The nanobody covered a mostly helical face of an adenine methyltransferase from Chromobacterium, a surface where leucine, alanine and cysteine side chains lie beside a cluster of lysines and arginines. Nothing here was measured: all structures and effects are predictions.

The target sequence: MADLSEQVHFSSKTDEWPTPQELFDQLHAEFGFTLDVCATPENAKCERFFTREQDGLAQDWGRDVVWMNPPFGHQIKLWMAKAYCSSIDGALVVCLVPARTDTRWFHRHALKAAEIRALDKRLRFDGAKAKAPFPAVLVVYKPGENGQCKLSAYKVPGAGGRAHEIKGGE

The starting nanobody: QVQLVESGGGLVQPRGSLRLSCAASGFTSKYYLISWYRQAPGKEREMVSTIFFNSNSKNYSDSVKGRFTISRDNAKNTVYLHMNSLKPEDTAVYYCNAESEDGDPWGQGTQVTVSS

Backbone model:
Amino acid sequence: MADLSEQVHFSSKTDEWPTPQELFDQLHAEFGFTLDVCATPENAKCERFFTREQDGLAQDWGRDVVWMNPPFGHQIKLWMAKAYCSSIDGALVVCLVPARTDTRWFHRHALKAAEIRALDKRLRFDGAKAKAPFPAVLVVYKPGENGQCKLSAYKVPGAGGRAHEIKGGE
Amino acid sequence: QVQLVESGGGLVQPRGSLRLSCAASGFTSKYYLISWYRQAPGKEREMVSTIFFNSNSKNYSDSVKGRFTISRDNAKNTVYLHMNSLKPEDTAVYYCNAESEDGDPWGQGTQVTVSS
Repeated sequence: MADLSEQVHFSSKTDEWPTPQELFDQLHAEFGFTLDVCATPENAKCERFFTREQDGLAQDWGRDVVWMNPPFGHQIKLWMAKAYCSSIDGALVVCLVPARTDTRWFHRHALKAAEIRALDKRLRFDGAKAKAPFPAVLVVYKPGENGQCKLSAYKVPGAGGRAHEIKGGE
Repeated sequence: QVQLVESGGGLVQPRGSLRLSCAASGFTSKYYLISWYRQAPGKEREMVSTIFFNSNSKNYSDSVKGRFTISRDNAKNTVYLHMNSLKPEDTAVYYCNAESEDGDPWGQGTQVTVSS
């Protein structure tokens, strides 16, 4: 008899970190996303999307402008490799992943990208009561520009309307 | 133990063809990908082509697109790189690499030399 408790604990919920909507909206205004490759029916960010059942790794991403927020577990390296492969074939892929610069997948796949954007603060993922226990980065694969690997800062939205911004006018 | 065994390298004339093989064994995960890399003397190792396990997802570098074809024989657990219209610039040691949850092994490499 299979261990159903082990399947539930390891297969779905500890690796899924739903994209913050305000962050997505800011990036969407810049990139114009057309495909979300790692969606659930409840959190899809694009009209076209792939769910876990459809398996985005097995799909053709075409020449879409792709949003990718993959499971943050053992499969990250496969998703990053797929993003690179897809960008060679014409897709533009923006990936939200943990800032684990010490991993083999970061060195093999993330450093092949056109851009890496360091987020200026920890994210509070959608549905979370607290900020994530890890920093995140954006990795941007662009046809024809991969390998430039430009590192830059990226401002996480969510500070609008605060008194600090008014005071900072001094 | 995950292992990759390469074969099929050799000396070939320009515009000739060659087929490289990468036989894979010892994987416990169903999900992995196989890539061919190459390294010419004095140059960095570069990706040539990638194929996903149990998927039609494939990729080619710009320098080989249209000339090389990657394919898979699941019955033999072997990935092939069919190289056509070979050029002197294709001269390199060709390496097979896997990426999986079980590890990311490299083959020992096989020399391809294109000269007249």

Residues are numbered sequentially along each chain, without an antibody scheme. Every replacement was in the nanobody, and each mutant was made from and compared with the template, the best design up to that point.

## Ser55 to Met and Asp104 to Arg

Predicted binding after Ser55 to Met and Asp104 to Arg was sharply reduced. In CDR2, Ser55 had only grazed the target's Leu57 and Ala58, while Asp104 in CDR3 had formed salt bridges with the target's Lys77 and Arg108. The mutant could not be placed reliably. Charge repulsion is a plausible cause, though the methionine may have contributed.

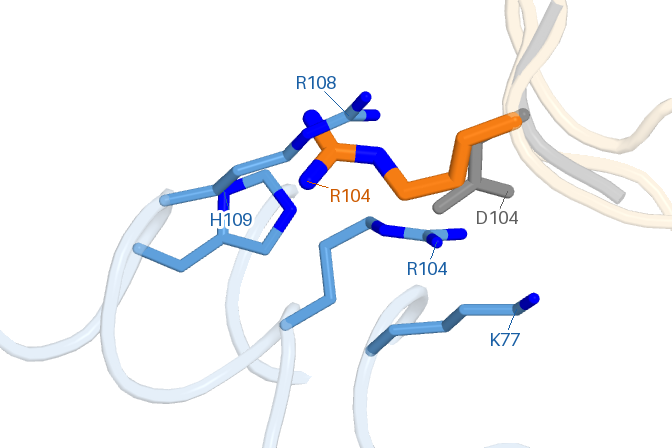
Asp104 to Arg, laid onto the template's pose near the target's Lys77, Arg104, Arg108 and His109, with the old side chain gray, the new one orange and target residues blue. Throughout, dashed lines are the polar contacts of just the one model drawn; some don't hold up in repeat predictions, and the text doesn't count them.

## Asp104 to Met

Asp104 to Met left the nanobody's predicted potency about the same. The salt bridges disappeared, and methionine lay against the target's Arg104 and Arg108 instead. Arginine offers a sizeable packing surface, which may have compensated. An acid was evidently not essential here.

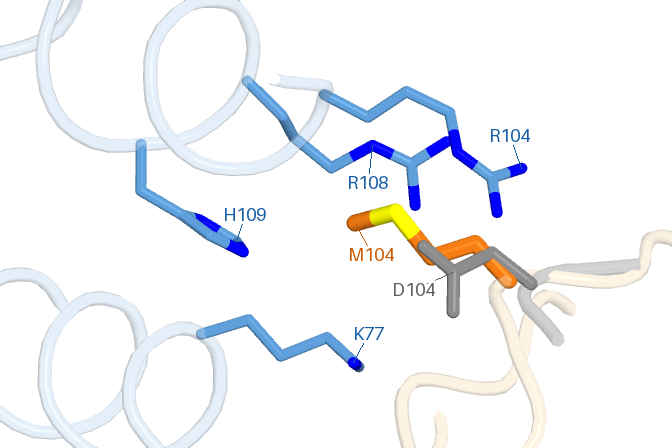
Asp104 to Met beside the target's Lys77, Arg104, Arg108 and His109.

## Tyr31 to Met and Asp104 to Ser

Tyr31 to Met with Asp104 to Ser was evaluated, and the prediction was strongly unfavorable. Tyr31 in CDR1 had merely brushed the target's Leu78, and no dependable binding orientation emerged for the mutant. Serine has neither aspartate's charge nor methionine's reach, which could explain the loss, but the replacements were not separated.

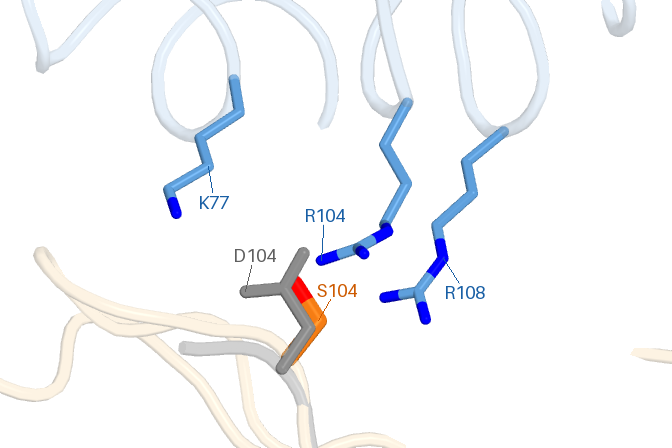
Asp104 to Ser, laid onto the template's pose near the target's Lys77, Arg104 and Arg108.

## Leu33 to Val and Asp104 to Ser

Leu33 to Val with Asp104 to Ser made the modelled nanobody far less sticky toward the target. Leu33 in CDR1 had lightly touched the target's Leu78 and Ala81, and again the mutant's placement was uncertain. Suspicion fell on the serine shared with the previous mutant, although it was never tried alone.

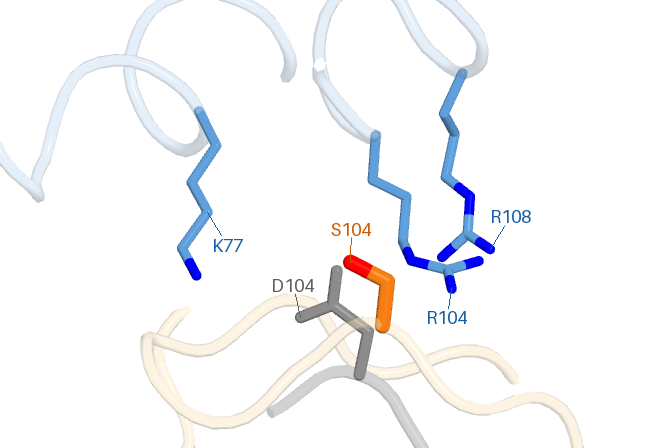
Asp104 to Ser near the target's Lys77, Arg104 and Arg108.

## Ser57 to Asn

The consequence of Ser57 to Asn was greatly strengthened predicted binding. This CDR2 serine had hydrogen-bonded to the target's Lys82. Asparagine kept that bond, added one to the target's Asp89 and nestled against Lys82 and Cys85. Its longer side chain, both donor and acceptor, seemed to suit this partly polar patch. The mutant became the template.

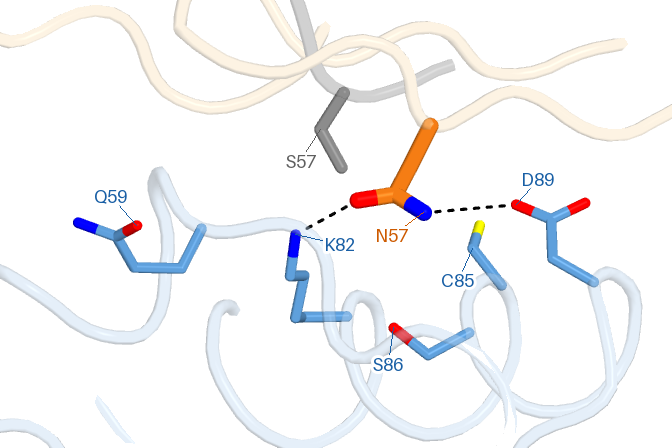
Ser57 to Asn among the target's Gln59, Lys82, Cys85, Ser86 and Asp89.

## Asn54 to Thr

Predicted binding after Asn54 to Thr was essentially unchanged. Both residues only skimmed the target's Ala58 from CDR2, so there was probably little to gain or lose. The template kept its asparagine.

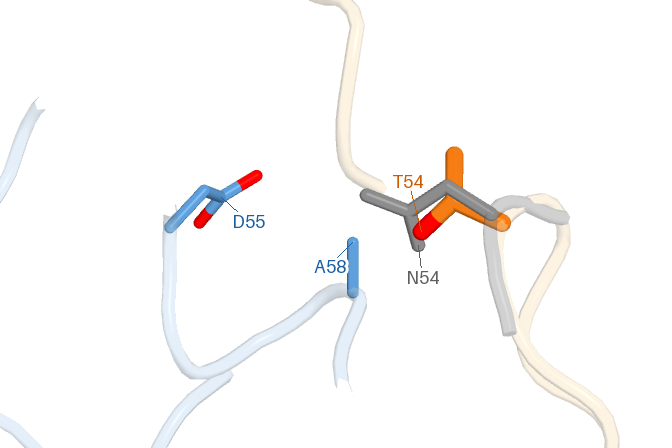
Asn54 to Thr near the target's Asp55 and Ala58.

## Phe52 to Gln

Phe52 to Gln rendered the nanobody much less potent in the prediction. The CDR2 ring had covered the target's Ala81, Lys82 and Cys85, whereas glutamine reached only Lys82. The nanobody's Asn57 also lost its bond to the target's Asp89, and new packing of CDR3's Glu99 against the target's Lys77 did not make up the difference. A polar amide was probably a poor cover for this hydrophobic spot.

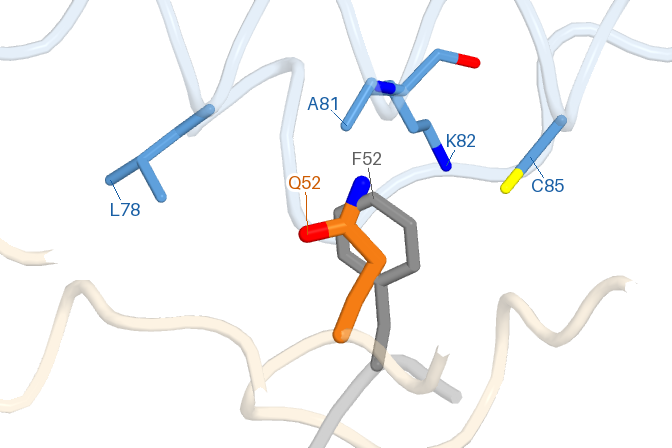
Phe52 to Gln facing the target's Leu78, Ala81, Lys82 and Cys85.

## Asn57 to Ala and Asp104 to Tyr

For Asn57 to Ala with Asp104 to Tyr, the computed verdict was unfavorable. Alanine gave up the hydrogen bonds to the target's Lys82 and Asp89 and made only glancing contact. Asp104, which in this template formed salt bridges with the target's Lys77 and Arg104, gave way to a ring lying against those residues and Arg108. Since methionine had been tolerated there, the alanine was the likelier cause, though this was unproven.

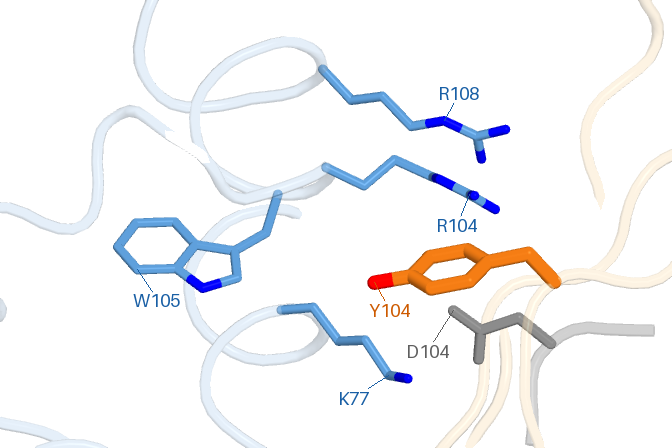
Asp104 to Tyr beside the target's Lys77, Arg104, Trp105 and Arg108.

## Tyr32 to Thr and Asp104 to Glu

Tyr32 to Thr with Asp104 to Glu made the nanobody less sticky in the model. Threonine lost the faint contact that CDR1's Tyr32 had with the target's Leu78. Glutamate kept the salt bridges to the target's Lys77 and Arg104 and added Arg108. These contacts did not readily explain the decline; perhaps the tyrosine had supported its loop.

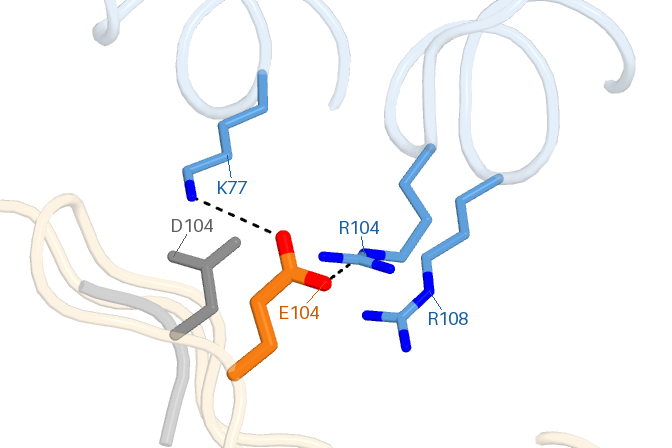
Asp104 to Glu among the target's Lys77, Arg104 and Arg108.

## Asn97 to Phe

The consequence of Asn97 to Phe was preserved predicted binding. This CDR3 position traded a hydrogen bond to the target's Arg108 for packing against it, while the nanobody's Asp104 lost its salt bridge to the target's Arg104. Gains and losses apparently balanced, and the template stood.

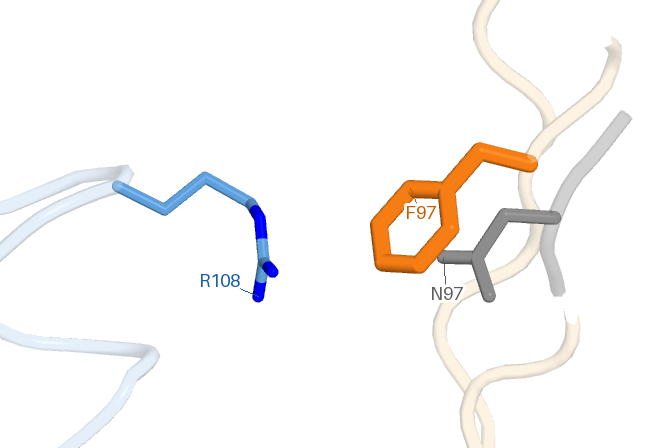
Asn97 to Phe beside the target's Arg108.

## Phe52 to Leu and Ser55 to Ala

Predicted binding after Phe52 to Leu and Ser55 to Ala was improved. Leucine covered the target's Ala81, Lys82 and Cys85 as the ring had, while alanine gave up serine's contact with the target's Ala58. The nanobody's Phe53 now settled against the target's Leu57 and Leu78, although Asn57 stopped packing against Lys82. The slimmer pair may have let CDR2 seat better on this hydrophobic surface. Neither replacement could be credited alone, and both entered the template.

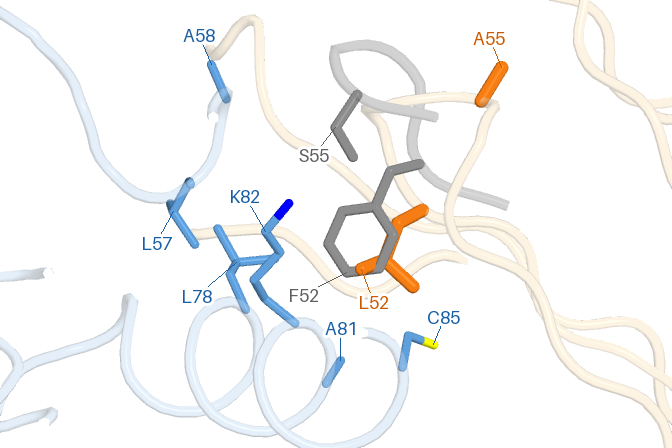
Phe52 to Leu and Ser55 to Ala by the target's Leu57, Ala58, Leu78, Ala81, Lys82 and Cys85.

## Leu52 to Phe and Asn59 to Ile

Leu52 to Phe with Asn59 to Ile lowered the nanobody's predicted potency. The restored ring touched the same residues as leucine, and isoleucine added the target's Cys85 to the Tyr84 contact that CDR2's Asn59 had made. However, the nanobody's Tyr31 lost contact with the target's Leu57, and Phe53 with the target's Leu78. That fitted a preference for leucine at position 52, but the isoleucine may have shared the blame.

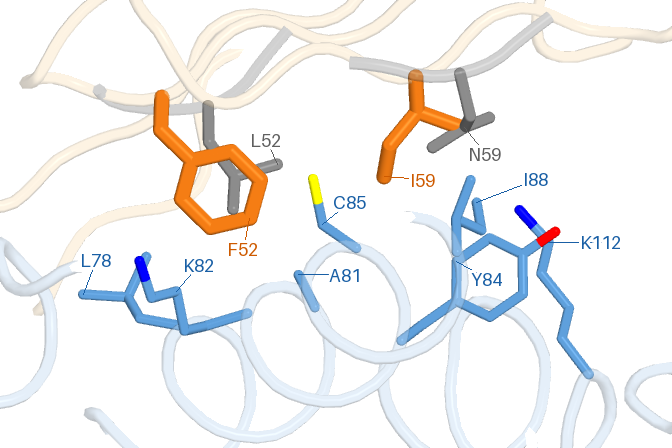
Leu52 to Phe and Asn59 to Ile along the target's Leu78, Ala81, Lys82, Tyr84, Cys85, Ile88 and Lys112.

## Lys58 to Thr

Lys58 to Thr was computed to be unfavorable. Either CDR2 side chain hardly met the target's Cys85, so the effect looked indirect. The nanobody's Leu52 lost the target's Ala81 and Cys85, and Phe53 lost the target's Leu57, while Leu33 gained Ala81. The branched threonine may have shifted the loop.

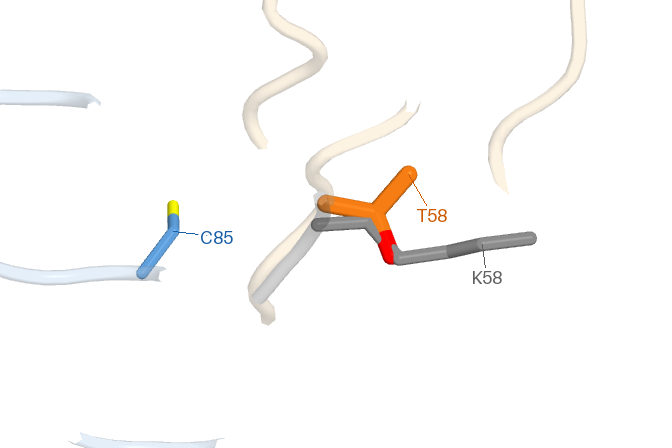
Lys58 to Thr near the target's Cys85.

## Tyr31 to Arg

Tyr31 to Arg made the modelled nanobody stickier toward the target. In this template, tyrosine had hydrogen-bonded to the target's Asp55 and rested against Asp55 and Leu57. Arginine formed a salt bridge with Asp55 and a hydrogen bond to the target's Gln75, so complementary charge probably helped.

CDR2 adjusted too. Phe53 and Asn54 engaged the target's Ala58, and Asn57 regained its packing against Lys82. Meanwhile Leu52 lost the target's Cys85, Phe53 lost Leu78, and Asn57 lost its bond to Asp89. This mutant became the template.

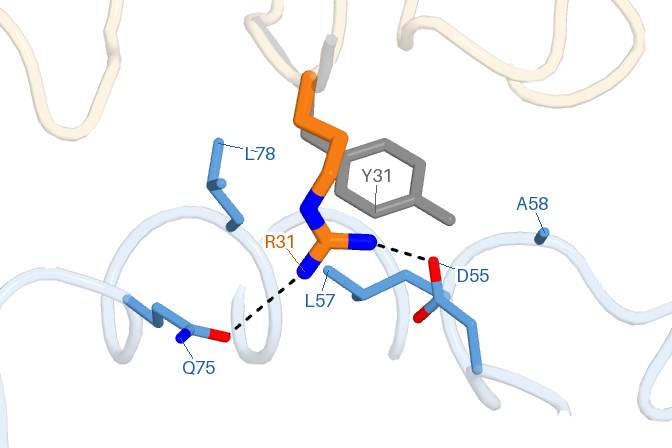
Tyr31 to Arg near the target's Asp55, Leu57, Ala58, Gln75 and Leu78.

## Asn57 to Ile

The consequence of Asn57 to Ile was weakened predicted binding. Isoleucine still lay against the target's Lys82 and Cys85 but could not hydrogen-bond to the lysine. The nanobody's Leu52 also lost the target's Ala81, and Asn59 lost Ile88. Packing alone seemed insufficient at this position.

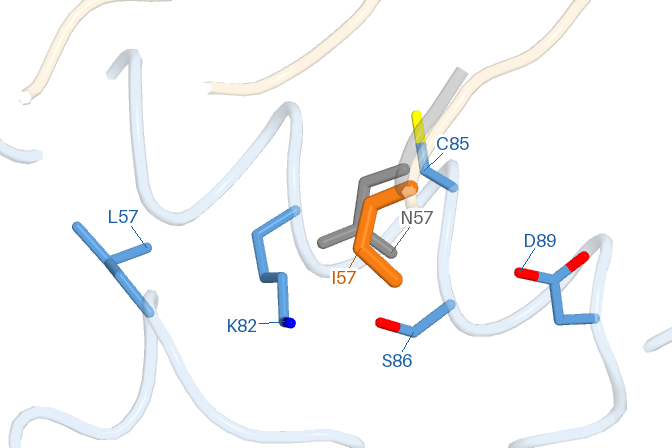
Asn57 to Ile among the target's Leu57, Lys82, Cys85, Ser86 and Asp89.

## What the target wants from a binder

The best design combined Tyr31 to Arg, Phe52 to Leu, Ser55 to Ala and Ser57 to Asn. It was predicted to bind far better than the starting nanobody, with a confidently modelled interface.

Its sequence: QVQLVESGGGLVQPRGSLRLSCAASGFTSKRYLISWYRQAPGKEREMVSTILFNANNKNYSDSVKGRFTISRDNAKNTVYLHMNSLKPEDTAVYYCNAESEDGDPWGQGTQVTVSS

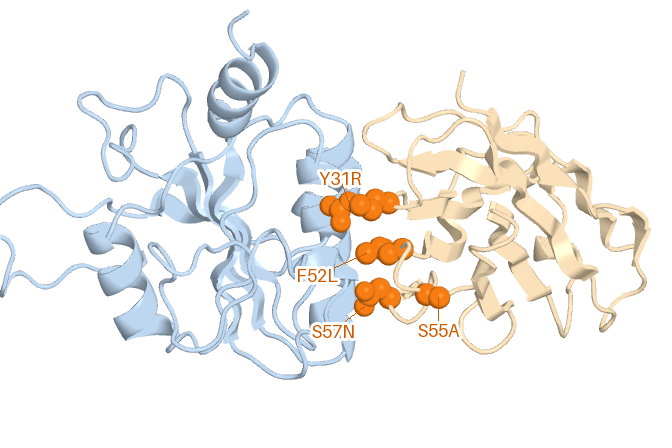
The final complex, with the target pale blue, the nanobody pale orange and side chains that differ from the start as orange spheres.

In CDR1, the predictions favored arginine at position 31, facing the target's Asp55 and Gln75. In CDR2 they favored a hydrophobic residue at 52 over the target's Ala81 and Lys82, best as leucine paired with alanine at 55. Position 57 did best with asparagine, which offered both packing and a hydrogen bond to Lys82. Alongside, the nanobody's Phe53 covered the target's Leu57 and Ala58, and Asn59 lay against Tyr84, Cys85 and Ile88.

CDR3 met the target's basic cluster, with Glu99, never varied, pairing with Arg108 and Asp104 with the target's Lys77 and Arg104. Some hydrophobic packing was an acceptable alternative, as methionine at 104 and phenylalanine at 97 showed, but brought no predicted gain.

The predictions argued against glutamine at nanobody position 52, isoleucine at 57 and threonine at 58. Arginine or serine at 104 and alanine at 57 also looked best avoided, although each was seen only alongside another replacement.